# Antibody variants against an H-type lectin domain-containing protein

The target was an H-type lectin domain-containing protein from Rhodobacterales.

Target sequence: MLRFTSNEIGVCQGELGLVADFDTQGPMWTDEGEREIRSLVKFSERFLMPPAVHLNPSMWDLDSSRNLRGNLRAENVTASGFDAVFQTWGDTRVARMRVAWMAIGVLPDEQDFTL

Starting Fv, with heavy (HC) and light (LC) chains each numbered sequentially: VH: EVQLVQSGAEVKKPGSSVKVSCKASGGDFSNYAISWVRQAPGQGLEWMGVIIPKNGKTNYAQKFQGRVTITADESTSTAYMELSSLRSEDTAVYYCARPLSKYFPREVFYWGQGTLVTVSS VL: NFMLTQPHSVSESPGKTVTISCTRSSGSIGDHSVQWYQQRPGSAPTTVIYEDNDRASGVPDRFSGSIDSSSNSASLTISGLKTEDEADYYCQSSDRGLRVLVFGGGTKLTVL

Predicted structure:
Amino acid sequence: MLRFTSNEIGVCQGELGLVADFDTQGPMWTDEGEREIRSLVKFSERFLMPPAVHLNPSMWDLDSSRNLRGNLRAENVTASGFDAVFQTWGDTRVARMRVAWMAIGVLPDEQDFTL
Amino acid sequence: EVQLVQSGAEVKKPGSSVKVSCKASGGDFSNYAISWVRQAPGQGLEWMGVIIPKNGKTNYAQKFQGRVTITADESTSTAYMELSSLRSEDTAVYYCARPLSKYFPREVFYWGQGTLVTVSS
Amino acid sequence: NFMLTQPHSVSESPGKTVTISCTRSSGSIGDHSVQWYQQRPGSAPTTVIYEDNDRASGVPDRFSGSIDSSSNSASLTISGLKTEDEADYYCQSSDRGLRVLVFGGGTKLTVL
């Protein structure tokens, strides 16, 4: 449970093209078995402490003749950013995926209150 | 652009004090913390303390508490570090440093050129 | 207080990649930013990475920073090593609650 008391709350959000393997002929499209893609997301302003992060696919393009599976999560959440991580396995082929994300957290105060 | 220009090298005797100056440019001196960091020959970086010029508040590393005094003069955009009861072990290059952001005073980004203080008998 | 532990030295050949670690002894590495500094002999340190993974102005994109929460560590990675990368490298972090600023012990990078 994140508890906010008296500090300003910041909301930072965006999108990223996490999988583009159809265009690049990358492993998400061409290979089988366990595969992972990872991308760094940087917040536009630094939070006082690591924020709550939510992310979801906003566009996905998979080969429908195969099993449709994947695991999407945030890792290494810091006050400055996080890793967007997508994993798939088996016979799944992913051509493209765009991810939308939102971060909600506490913003820093003036220096007079922190030294 | 931010520049931190320090006073020149000094040679001091054991038991004396040294006061090193650090003049900041680039504006808004009062709102950015100034840290002092030293480096003995062949050794690593060692944080000594920090000041916020706007209100004069300081925080000193425990090792230097009682021997270091950090001050600031807003009218000249200059910070000072004074180290007393000098020993040969205090021979080092002394740096002033400033964070990029006023919100996070315990970070350093801009560095002064350094001031060699030699303590010898 | 806490410590930041770096390897004493690392070496690698030109064109290769090196990673310098910075492990925090207590408290979460992700709660405070990590800076990385380069220092050549006889010179003041210069900032190469700030806020975990942002490059300072003029720093080539072959320098990168990262955070690993599971090992409580930060890393500086230098790809395409050049002889001019030979220097000492320091990480820095802090603790707002403890009111301290801490440097790692430093890592001497040799390019052979």

All structures were computer models, and the effects on binding were predicted from them rather than measured.

## CDR-L3 and the middle of CDR-H3

The first variant, LC R96L, was predicted to bind much more weakly than the start. In CDR-L3, Arg96 had rested against target Leu48. Leucine might seem a natural partner there, but it is shorter than arginine and has no polar tip. The variant could not be placed reliably on the target, leaving the cause uncertain.

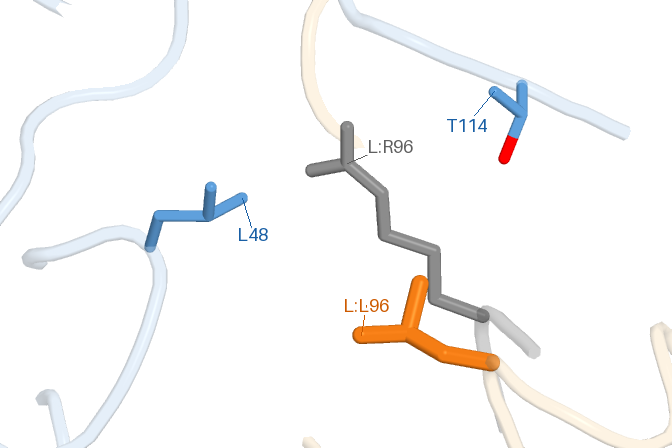
LC R96L near target Leu48 and Thr114, with the old side chain gray, the new one orange and target residues blue. Dashes in these pictures mark polar contacts in a single prediction; the text follows the consensus of the predictions, so the two can differ.

With HC F104L, in CDR-H3, the modelled interaction became far weaker. Phe104 had lain against target Arg46 and Pro108. No trustworthy arrangement emerged for leucine, although a flat ring plausibly covers arginine and proline better than a small branched group does.

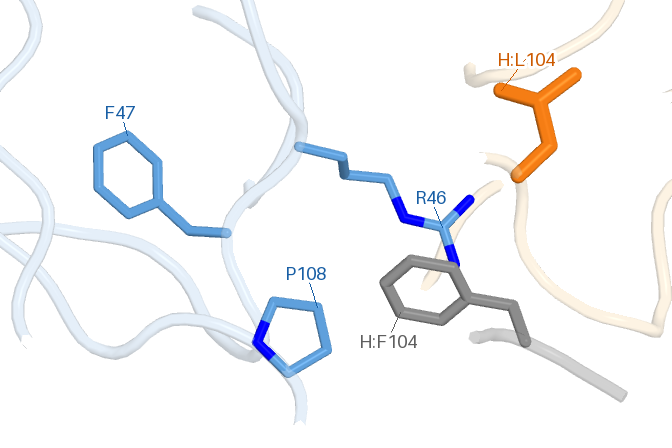
HC F104L superimposed on the earlier design's pose, with target Arg46, Phe47 and Pro108.

Next door, HC Y103K also weakened predicted binding sharply. Tyr103 had stretched along target Pro108, Asp109 and Glu110. Lysine's positive charge might have suited those acids, yet the complex was poorly defined, suggesting that the ring's broad surface mattered more.

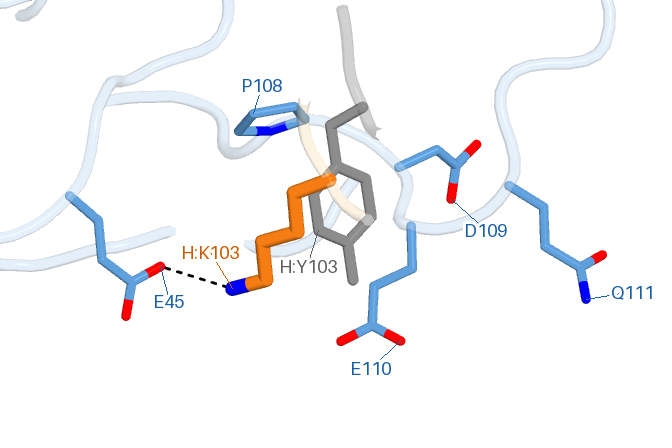
HC Y103K beside target Pro108, Asp109 and Glu110.

A variant combining HC Y103R with LC D54G was likewise predicted to bind far more weakly. It gave up both the tyrosine's packing and the salt bridge from Asp54, in CDR-L2, to target Lys42. Its position on the target was uncertain, and either substitution could have been responsible.

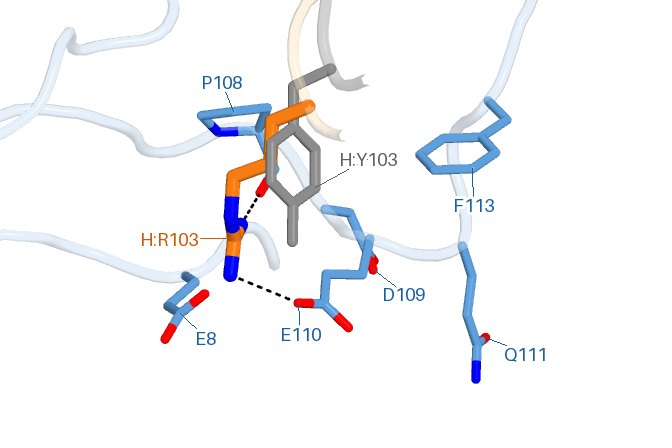
HC Y103R with target Pro108, Asp109, Glu110 and Phe113.

## The CDR1 loops and the contact at target Thr114

Pairing HC A33H with LC G30W made the modelled interaction much weaker. HC Ala33 had no consistent partner, while LC Gly30 only grazed target Pro50, Thr78 and Ala79. Both substitutions added bulk, so crowding was possible, but there was no dependable structure to show it.

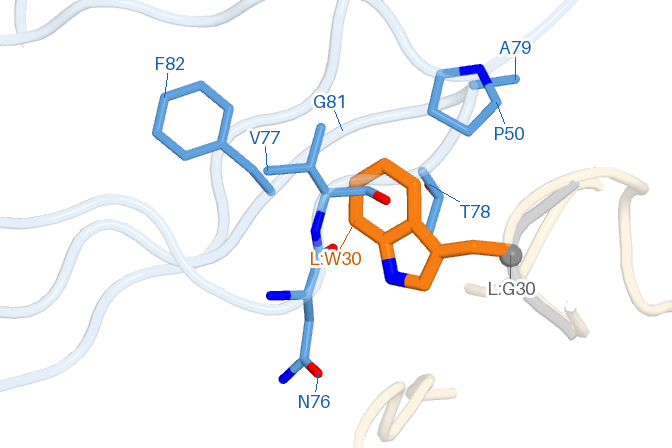
LC G30W overlaid on the earlier design's pose, near target Pro50, Asn76, Thr78 and Ala79.

HC R106K brought a large drop in predicted binding. Arg106, in CDR-H3, had donated a hydrogen bond to the backbone of target Thr114. The lysine variant's geometry remained unresolved, but positive charge alone was apparently insufficient here. The starting sequence remained the working design.

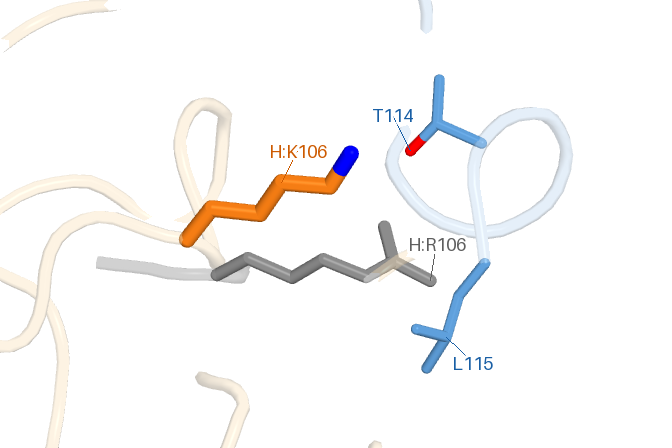
HC R106K superimposed on the earlier design's pose, beside target Thr114 and Leu115.

## The light chain around target Thr78

LC D52Y was predicted to bind much more tightly and became the working design. In CDR-L2, Asp52 had hydrogen-bonded to target Thr78, whereas tyrosine packed against it. Nearby, LC Glu51 gained a hydrogen bond to target Ser80 and lost its backbone bond to target Lys42, and LC Ile67 settled against target Asn76. A neutral side chain probably covered this patch without the cost of stripping water from a carboxylate.

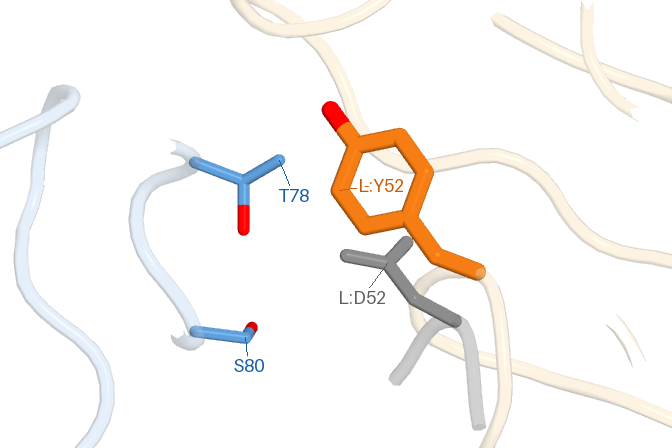
LC D52Y with target Thr78 and Ser80.

Adding LC G30L strengthened the modelled interaction further, and it too was carried forward. Where glycine had merely skimmed the surface, leucine reached from CDR-L1 onto target Asn76 and Thr78. That packing seemingly outweighed the loss of a backbone hydrogen bond from LC Ser69 to target Asn76.

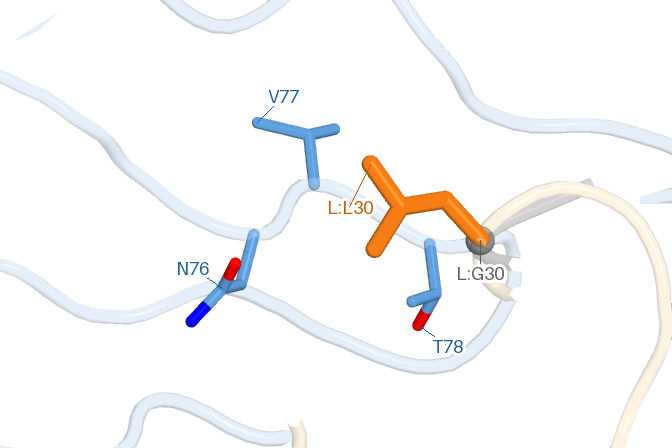
LC G30L alongside target Asn76, Val77 and Thr78.

## CDR-H3 at target Arg46, and CDR-L2

The variant carrying HC L100D and HC E107Y was predicted to bind far more weakly than the working design. Glu107 had formed a salt bridge with target Arg46, but tyrosine found no lasting contact, and neither residue at HC position 100 had one. Contacts also shifted along the target's C-terminal stretch. The lost bridge was a likely cause, though Asp100 could have disturbed the loop.

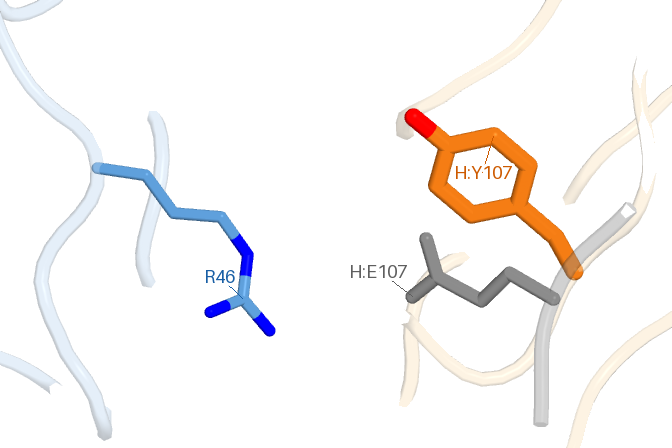
HC E107Y beside target Arg46.

LC Y52Q left predicted binding about the same, so tyrosine stayed. Glutamine both packed against target Thr78 and hydrogen-bonded to it, and LC Ser69 recovered its backbone bond to target Asn76. The ring therefore seemed dispensable: tyrosine and glutamine are both neutral and reach farther than aspartate.

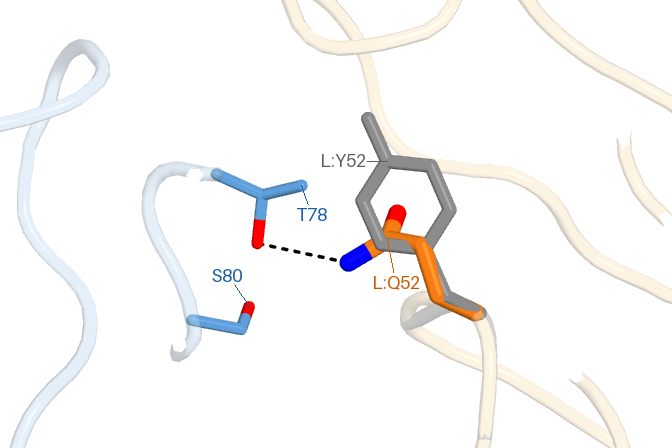
LC Y52Q with target Thr78 and Ser80.

The modelled interaction weakened greatly when HC E107D was combined with HC F109H. Aspartate kept the charge but, being one methylene shorter, apparently could not hold target Arg46, which now lay near the similarly charged HC Arg106. HC position 109 had no steady contact before or after, although histidine might have altered the base of the loop.

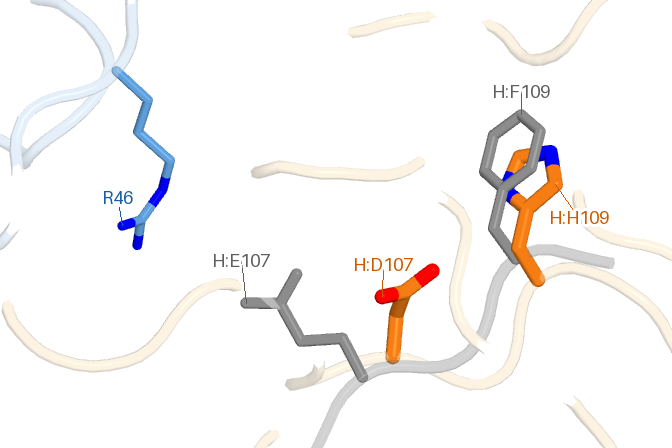
HC E107D and HC F109H shown with target Arg46.

## The target's C-terminal stretch and adjoining loops

Together, HC S101N and HC R106Y gave tighter predicted binding, and both entered the working design. Arg106 by now rested on target Leu115, as did the tyrosine replacing it. Asn101 brushed target Arg46, where serine had made no regular contact.

Elsewhere, HC Lys54 met target Phe113, HC Tyr103 hydrogen-bonded to target Glu110, and LC Arg96 exchanged a salt bridge with target Asp112 for a bond to its backbone. Some packing on target Pro108 and Leu115 was lost. An aromatic ring may suit Leu115, but neither substitution was tested alone.

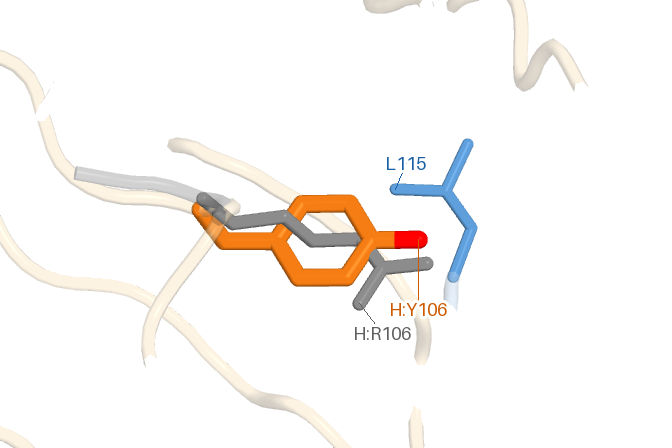
HC R106Y next to target Leu115.

HC Y32W, in CDR-H1, made little difference to the modelled interaction and was not kept. Either ring only just reached target Phe113, suggesting a peripheral position, and a new contact between HC Asn31 and that residue brought no evident benefit.

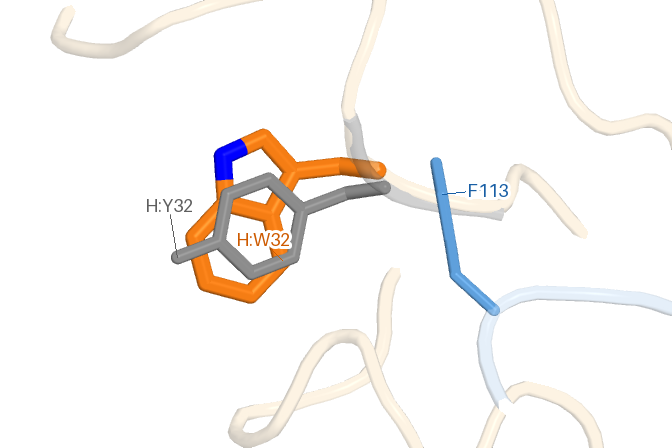
HC Y32W near target Phe113.

Predicted binding was also essentially unchanged by HC N101E, so asparagine remained. Glutamate turned a glancing contact with target Arg46 into a salt bridge, and HC Lys54 formed another with target Glu110, which lost its hydrogen bond from HC Tyr103. Packing on target Pro108 and Leu115 returned. These contacts did not explain the flat result, though exposed salt bridges often contribute little.

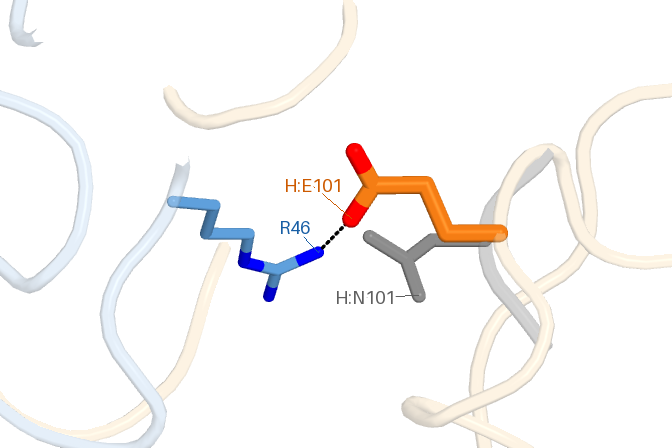
HC N101E with target Arg46.

With HC Y106E and LC L30D, the antibody was predicted to bind much more weakly. Glu106 lost tyrosine's contact with target Leu115, although LC Arg99 moved onto that residue. Asp30 gave up leucine's packing on target Asn76 and Thr78 and scarcely met the surface. Carboxylates probably made poor replacements for these packing groups, but their separate effects were unknown.

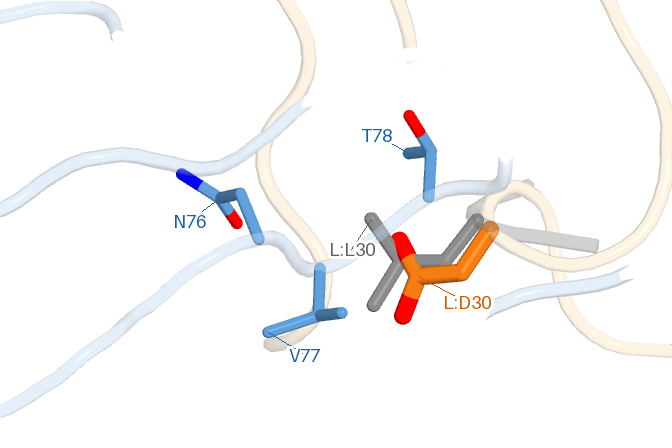
LC L30D near target Asn76, Val77 and Thr78.

## The whole interface

The best design carried LC D52Y, LC G30L, HC S101N and HC R106Y, and was predicted to bind far more tightly than the start, with a confidently modelled interface.

Final sequences: VH: EVQLVQSGAEVKKPGSSVKVSCKASGGDFSNYAISWVRQAPGQGLEWMGVIIPKNGKTNYAQKFQGRVTITADESTSTAYMELSSLRSEDTAVYYCARPLNKYFPYEVFYWGQGTLVTVSS VL: NFMLTQPHSVSESPGKTVTISCTRSSGSILDHSVQWYQQRPGSAPTTVIYEYNDRASGVPDRFSGSIDSSSNSASLTISGLKTEDEADYYCQSSDRGLRVLVFGGGTKLTVL

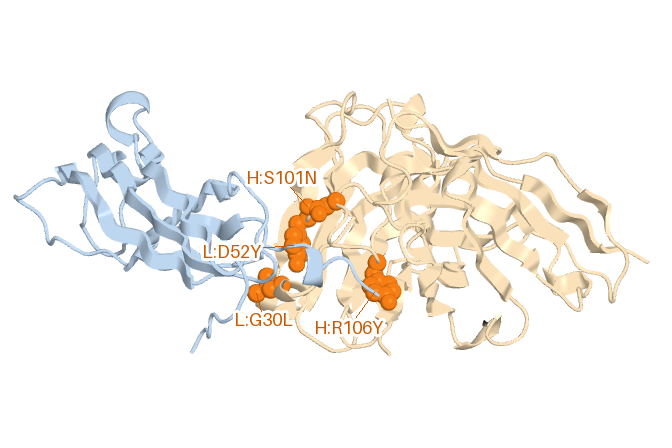
The final complex, with the target pale blue, the binder pale orange and side chains that differ from the start as orange spheres.

Around target Asn76 and Thr78, the predictions favored neutral side chains long enough to pack: leucine at LC 30, and tyrosine or glutamine at LC 52. Across target Arg46, Leu48 and the C-terminal stretch, they favored aromatic rings at HC 103 and 104 and arginine at LC 96. With less certainty, because the evidence came from paired substitutions, they supported HC Tyr106 against target Leu115, accompanied by asparagine or glutamate at HC 101, and HC Glu107 reaching target Arg46.

They argued against trading packing surface for charge, even beside the target's acids, and against lysine at HC 106 or leucine at HC 104 and LC 96. Extra salt bridges and a larger ring at the periphery offered no predicted advantage.